A lone tyrosine marked the binding site on the cyanobacterial methylmalonic aciduria and homocystinuria type D protein. It sat in a loop bearing prolines and leucines, beside a helix that mixed hydrophobic and acidic side chains.

Target sequence: MIEKIDISIHAPTSFVTNNQKLILPDWDLPVAAVVIVLQQARFSLTNTKDCVNQEKDRLRDKFIHFGLDVVSALSDRGFLSDLIEPRTGYPLLSHPGEIAHDDVAVVKALLGFPVMIGNCSAIIHPSWGSAVYPSILISSALPLDLKPVLEKVVI

Starting minibinder, 85 residues: DEAREAARARQARVAALSREERAEAARRELSEEEYERIRPHVDEMTPEQKFKLVIYILLVEPTNPAYPGLTKEQRADRLLEEARR

Folding the sequences together gives this model.
Amino acid sequence: MIEKIDISIHAPTSFVTNNQKLILPDWDLPVAAVVIVLQQARFSLTNTKDCVNQEKDRLRDKFIHFGLDVVSALSDRGFLSDLIEPRTGYPLLSHPGEIAHDDVAVVKALLGFPVMIGNCSAIIHPSWGSAVYPSILISSALPLDLKPVLEKVVI
Amino acid sequence: DEAREAARARQARVAALSREERAEAARRELSEEEYERIRPHVDEMTPEQKFKLVIYILLVEPTNPAYPGLTKEQRADRLLEEARR
């Protein structure tokens, strides 16, 4: 089975624009784009079994590799960017602020996907169901400037 | 919750370091055996690959549960693989 990836680029939500200083205290440019990276999981990620945790770790590693390449490419172009670390909700490379980024809420707000509330909040993807791993990258680059970078970096 | 706070604190500490300080910190995270295995390959790396190696050592590997079961040789090989991917 070939695992699928959905990448979409958005203007920042009001959560990000209204709370940027609390999320990214050291950024001196506004966030101009939010990138949603959704990875298809091999199976549903809604429980706490070891196989689910291992699958989440595998997909986290894939996202981090992708995101570090994107950050490097954007830095070369003079833009600020960072990953939101998927386990913690804090920026990976930037100084973390007082509040964490809520990846699930942002995916719901920007993509309109349902969220199942249970042991943890889980996104329901229209094609993959609960077999989906969400992650977020943020940048001072506008969506138009991000698109060619995202097309060149392989996840 | 305590694991999350510890991860945040590590992210904050690394964010406060210069590029050179991060490289030094990453060196200190490696055993002598791991360093000697990685060191010959560093000259072959692009700046992006060196950046990834440093970040993986400092921020990614410490929170990856797969790593505790690796030998030092296997850990070094895995770090090289991840940096070059």

All structures and binding outcomes here were computer predictions, not measurements. The binder's helix 1 lay along the target loop, while helices 4 and 5 met the target helix. Each round mutated the baseline, the best design so far.

## Round 1: Glu82→Arg

Glu82, on binder helix 5, hydrogen-bonded to target His65 and rested against it. The call for Glu82→Arg was that predicted binding went up, and it entered the baseline. Arg82 kept a backbone hydrogen bond to His65 and formed a salt bridge with target Asp61. A positive charge probably suited this acidic patch better.

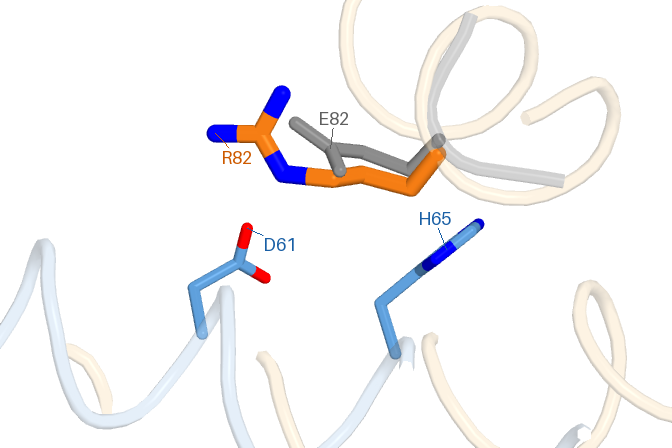
Glu82→Arg, with the old side chain gray, the new one orange, and target Asp61 and His65 blue. Each close-up shows one of several predicted models, with close polar atoms joined by dashes; the description keeps to bonds found in a majority of the models.

## Round 2: Arg4→Leu/Tyr56→Lys

Arg4, on helix 1, hydrogen-bonded to the backbone of target Thr88, and Tyr56, on helix 4, to target Asp61. The pair was worth a look because it severely impaired predicted binding. No reliable pose emerged, so contacts could not explain the loss.

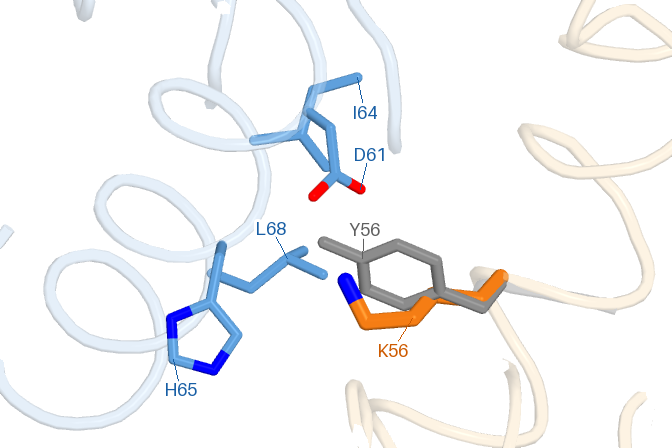
Tyr56→Lys laid onto the earlier pose, near target Asp61, Ile64, His65 and Leu68.

## Round 3: Arg4→Tyr/Leu59→Met

Arg4 held target Thr88, and Leu59, on helix 4, leaned on target Leu92. The annotation for this pair read: probably a much worse binder. Both replacements touched the same partners, but the hydrogen bond to Thr88 vanished, as did binder Thr63's to target Arg60. These polar losses may have mattered.

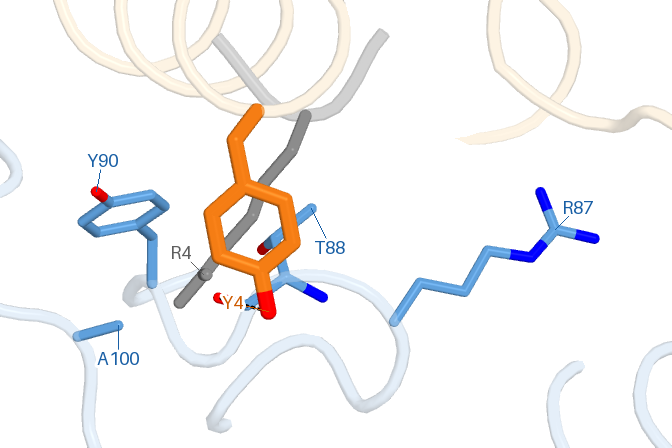
Arg4→Tyr beside target Arg87, Thr88 and Tyr90.

## Round 4: Arg8→Gln/Arg85→Ala

Arg8, on helix 1, lay against target Tyr90 and Pro96 and hydrogen-bonded to that loop's backbone. The binder's terminal Arg85 touched target His65. In simulations, the variant was predicted to bind far less favorably than the baseline. Gln8 hydrogen-bonded to Tyr90 but left Pro96, and Ala85 lost a backbone bond to His65. Either mutation could have been responsible.

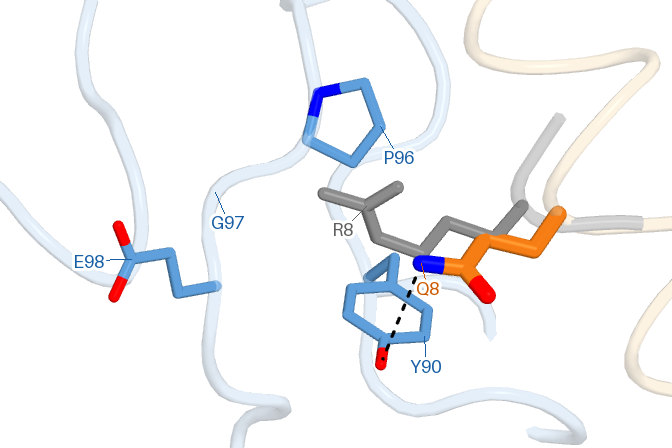
Arg8→Gln with target Tyr90, Pro96 and Gly97.

## Round 5: Tyr56→Thr/Thr63→Gln

On helix 4, Tyr56 hydrogen-bonded to target Asp61, and Thr63 to target Arg60. Carrying both mutations, the binder was impaired in predicted binding. Thr56, probably too short, made no lasting contact, while Gln63 traded Arg60 for a backbone bond to target Arg87.

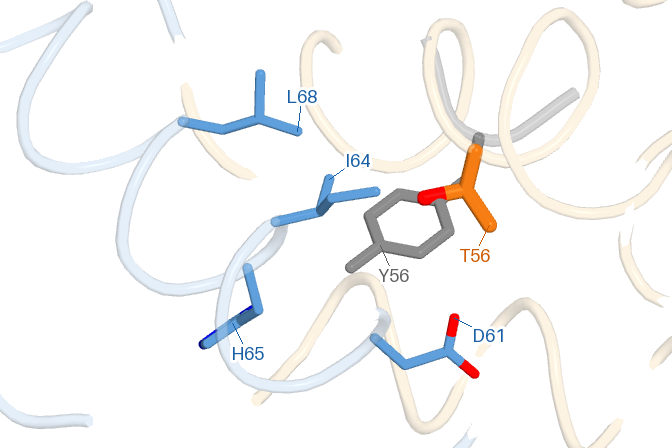
Tyr56→Thr facing target Asp61, Ile64, His65 and Leu68.

## Round 6: Ala7→His/Leu59→Tyr

Ala7, on helix 1, grazed target Thr88, and Leu59 met target Leu92. For this variant, the modelled interface bound far worse. His7 settled against Thr88 and Tyr59 stayed on Leu92, so the contacts offered no clear explanation.

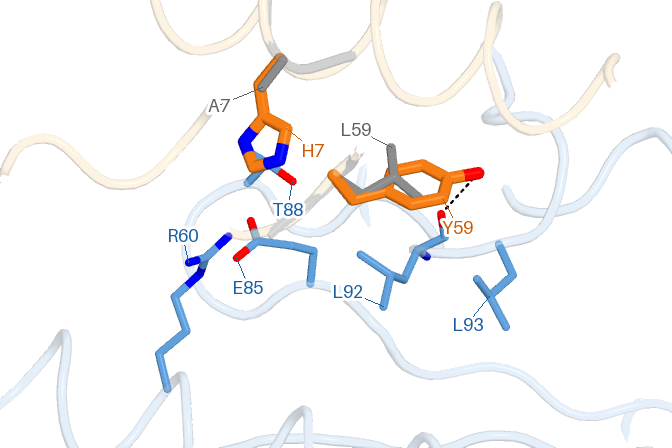
Leu59→Tyr and Ala7→His with target Thr88, Leu92 and Leu93.

## Round 7: Gln11→Arg/Arg82→Asn

Gln11, on helix 1, hydrogen-bonded to the backbone of target Pro91, while Arg82 paired with target Asp61. The call was that predicted binding went sharply down. Arg11 gained a salt bridge to target Glu85, but neutral Asn82 gave up the one to Asp61, possibly the costlier change.

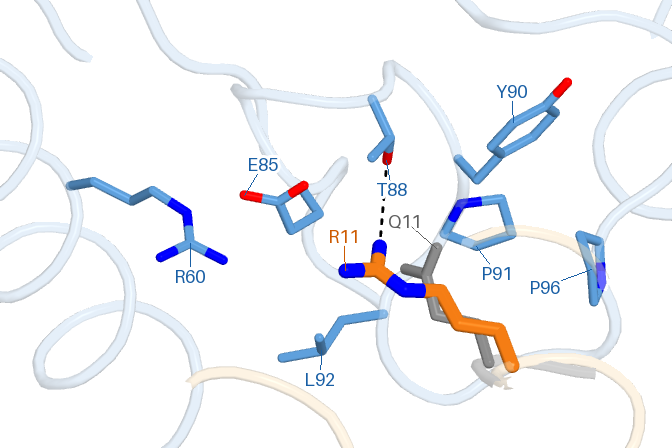
Gln11→Arg among target Arg60, Glu85, Pro91 and Pro96.

## Round 8: Gln11→Arg/Thr63→Asp

Binder Gln11 and Thr63 hydrogen-bonded to target Pro91 and Arg60, respectively. This pairing merited a look because it improved predicted binding, and both mutations joined the baseline. Despite approaching the like-charged Arg60, Arg11 bridged to target Glu85, hydrogen-bonded to Thr88 and the Tyr90 backbone, and lay along Leu92 and Pro96. Asp63 made a backbone bond to target Arg87. The Arg11 network plausibly helped now that Arg82 remained, though neither mutation was tested alone.

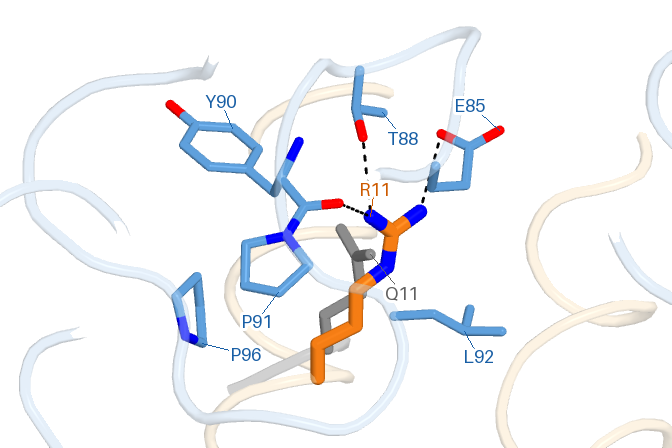
Gln11→Arg with target Glu85, Thr88, Tyr90, Leu92 and Pro96.

## Round 9: Lys52→Arg

Lys52, on helix 4, paired with target Asp69, hydrogen-bonded to His65 and lay across Leu68. The annotation for Lys52→Arg read: probably a far worse binder. The complex could not be placed confidently. Since the charge was conserved, the bulkier guanidinium may have fitted poorly.

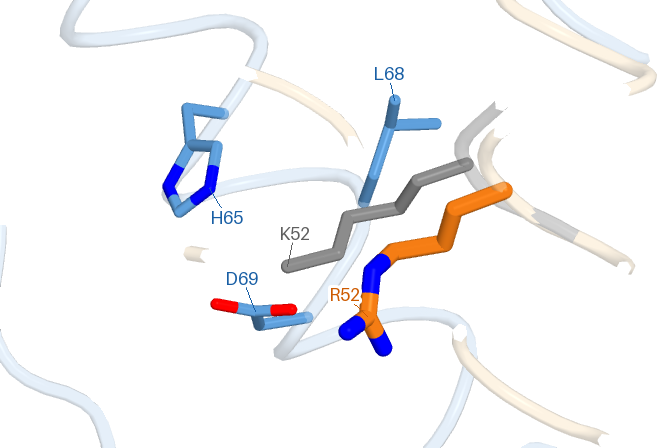
Lys52→Arg laid onto the earlier pose, by target His65, Leu68 and Asp69.

## Round 10: Arg11→Thr/Pro65→Glu

Arg11 engaged target Glu85 and the adjoining loop, and Pro65, in a binder loop, brushed target Arg87. The simulated variant was expected to bind much less favorably than the baseline. Thr11 still touched target Leu92 and Pro96 but lost arginine's polar bonds, and Glu65 only skimmed target Asp57 and Arg87. Both mutations may have contributed.

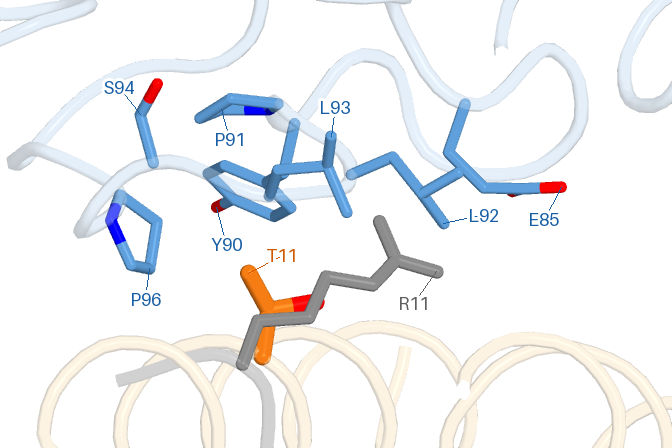
Arg11→Thr near target Glu85, Leu92 and Pro96.

## Round 11: Pro65→Glu

Binder Pro65, marginally touching target Arg87, was next mutated alone. Carrying Pro65→Glu, the binder was greatly impaired in predicted binding. The pose changed, and Glu65 found no stable partner. Proline's rigidity may have shaped the binder loop, or the added negative charge may have been unwelcome.

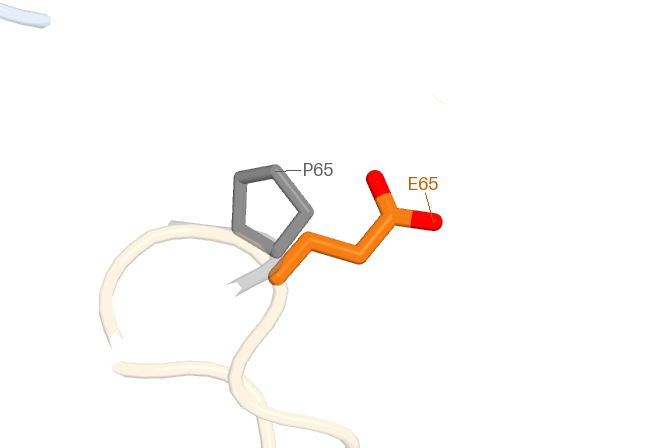
Pro65→Glu with the old binder laid onto the new pose and no target residue close enough to draw.

## Round 12: Ala7→Ile/Arg22→Tyr

Ala7 scarcely reached target Thr88, and Arg22, on helix 2, grazed target Leu93. For this variant, the computed interface bound much worse. Ile7 pressed on Thr88, while Tyr22 made no persistent contact. Binder Arg11 left target Leu92 and binder Phe51 left target Leu68, suggesting that the new side chains disturbed the fit.

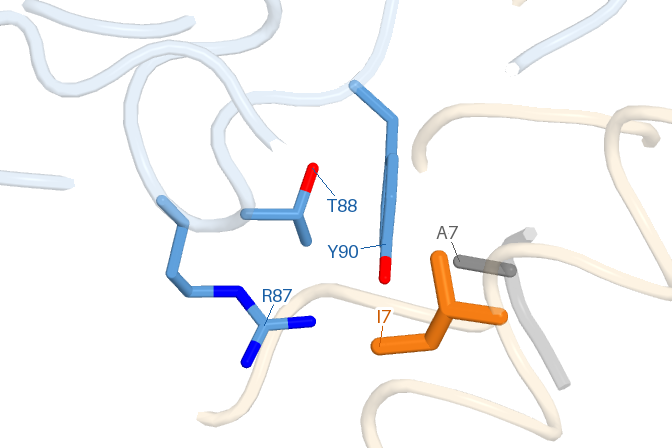
Ala7→Ile beside target Arg87, Thr88 and Tyr90.

## Round 13: Arg82→Gly

Arg82 lay against target Asp61 in a salt bridge. The call for Arg82→Gly was that predicted binding went down. Glycine offered only a backbone bond to target His65. This single mutation supported a role for the salt bridge, although glycine may also have loosened helix 5.

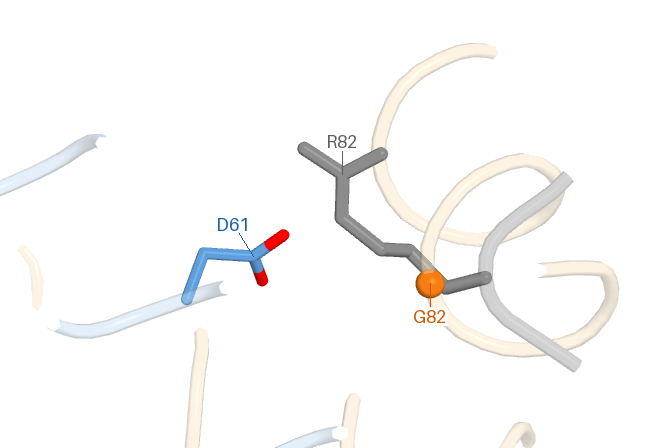
Arg82→Gly opposite target Asp61.

## Round 14: Arg8→Met/Arg85→Gln

Arg8 touched target Tyr90 and Pro96 and bonded to the Gly97 backbone, while binder Arg85 engaged target Asp61 and His65. The pair was notable because it hardly moved predicted binding, and the baseline stood. Met8 covered target Thr88, Tyr90 and Pro96, and Gln85 kept only His65. Nonpolar contact perhaps offset the lost polar bonds.

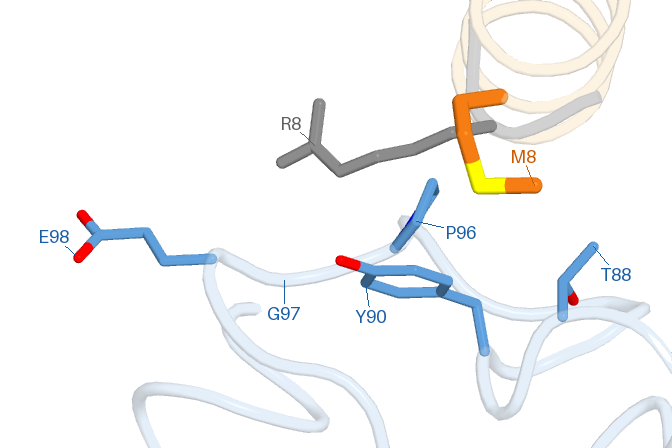
Arg8→Met against target Thr88, Tyr90 and Pro96.

## Round 15: Arg8→Ser/Ala16→Val

On helix 1, Arg8 spanned target Tyr90, Pro96 and Gly97, whereas Ala16 had no regular partner. The annotation read: probably a neutral change. Neither mutation was kept. Ser8 touched only Tyr90 and Val16 stayed clear, suggesting that arginine was dispensable at position 8.

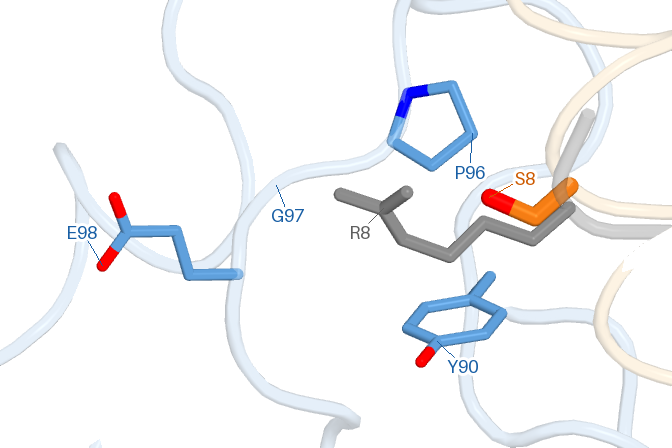
Arg8→Ser with target Tyr90, Pro96 and Gly97.

## Round 16: Arg8→Ile/Glu48→Ala

Arg8 retained those loop contacts, and Glu48, on helix 4, sat near the like-charged target Asp76. In simulations, the variant was predicted to bind more favorably than the baseline, which it replaced. Ile8 rested on target Tyr90 and Pro96, and Ala48 brushed target Ser72. Relieved repulsion, a snug hydrophobic fit, or both could explain the gain.

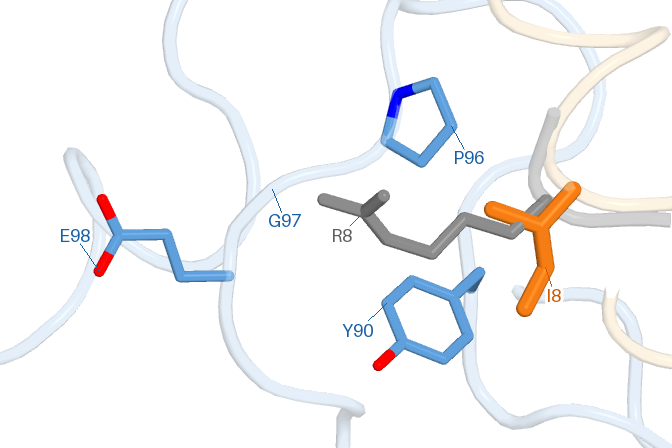
Arg8→Ile with target Tyr90, Pro96 and Gly97.

## Round 17: Arg11→Asn/Val60→Asp

Arg11 held its network around target Glu85, and Val60, on helix 4, met target Ile64. Carrying both mutations, the binder was severely impaired in predicted binding. Asn11 hardly reached the loop, and Asp60 lost Ile64. Asparagine was probably too short, and aspartate poorly suited to a hydrophobic partner.

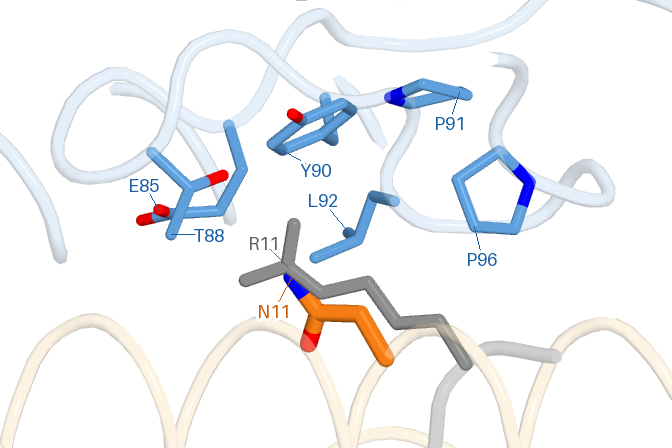
Arg11→Asn near target Glu85, Thr88, Pro91 and Leu92.

## Round 18: Ile8→Arg/Arg11→His

Ile8 lay on target Tyr90 and Pro96, and Arg11 bridged to target Glu85. For this variant, the modelled interface bound worse. Arg8 regained its bond to the target Gly97 backbone. His11 kept its packing but lost the salt bridge and the bonds to target Thr88 and Tyr90, a plausible source of the decline.

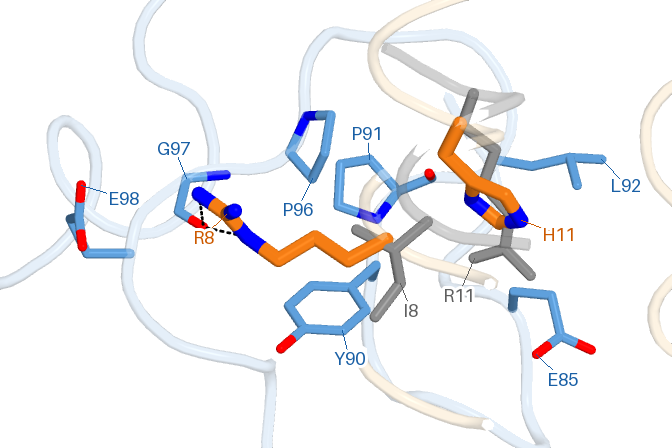
Arg11→His and Ile8→Arg with target Glu85, Tyr90, Pro96 and Gly97.

## What the predictions favored

The best design came from round 16. It carried Arg8→Ile/Gln11→Arg/Glu48→Ala/Thr63→Asp/Glu82→Arg and was predicted to bind far better than the start, with a confidently modelled interface.

Final sequence: DEAREAAIARRARVAALSREERAEAARRELSEEEYERIRPHVDEMTPAQKFKLVIYILLVEPDNPAYPGLTKEQRADRLLERARR

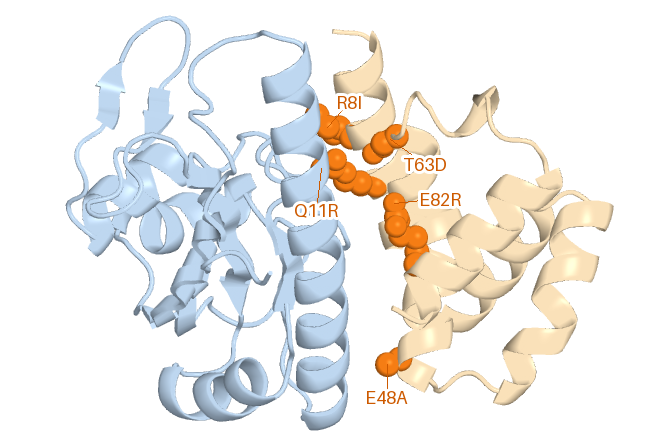
The final complex, with the target pale blue, the binder pale orange and the mutated side chains as orange spheres.

Against the target loop, the predictions favored a long, positive side chain at binder position 11, where arginine reached Glu85 and the loop backbone. Binder Arg4 held target Thr88. Position 8 was more tolerant, with isoleucine on target Tyr90 and Pro96 in the best design.

Along the target helix, they favored positive charges opposite the aspartates: arginine at binder position 82 for Asp61, and lysine at 52 for Asp69. A small neutral residue at 48 may also have helped. The binder's hydrophobic Phe51, Ile55, Tyr56, Leu59 and Val60 covered target Ile64, Leu68, Leu92 and Leu93.

The clearest changes to avoid, each tested alone, were Lys52→Arg, Pro65→Glu and Arg82→Gly. Paired mutations argued more tentatively against replacing binder Arg4 or Leu59, enlarging Ala7, shortening Arg11, or putting small polar or charged residues at positions 56 and 60.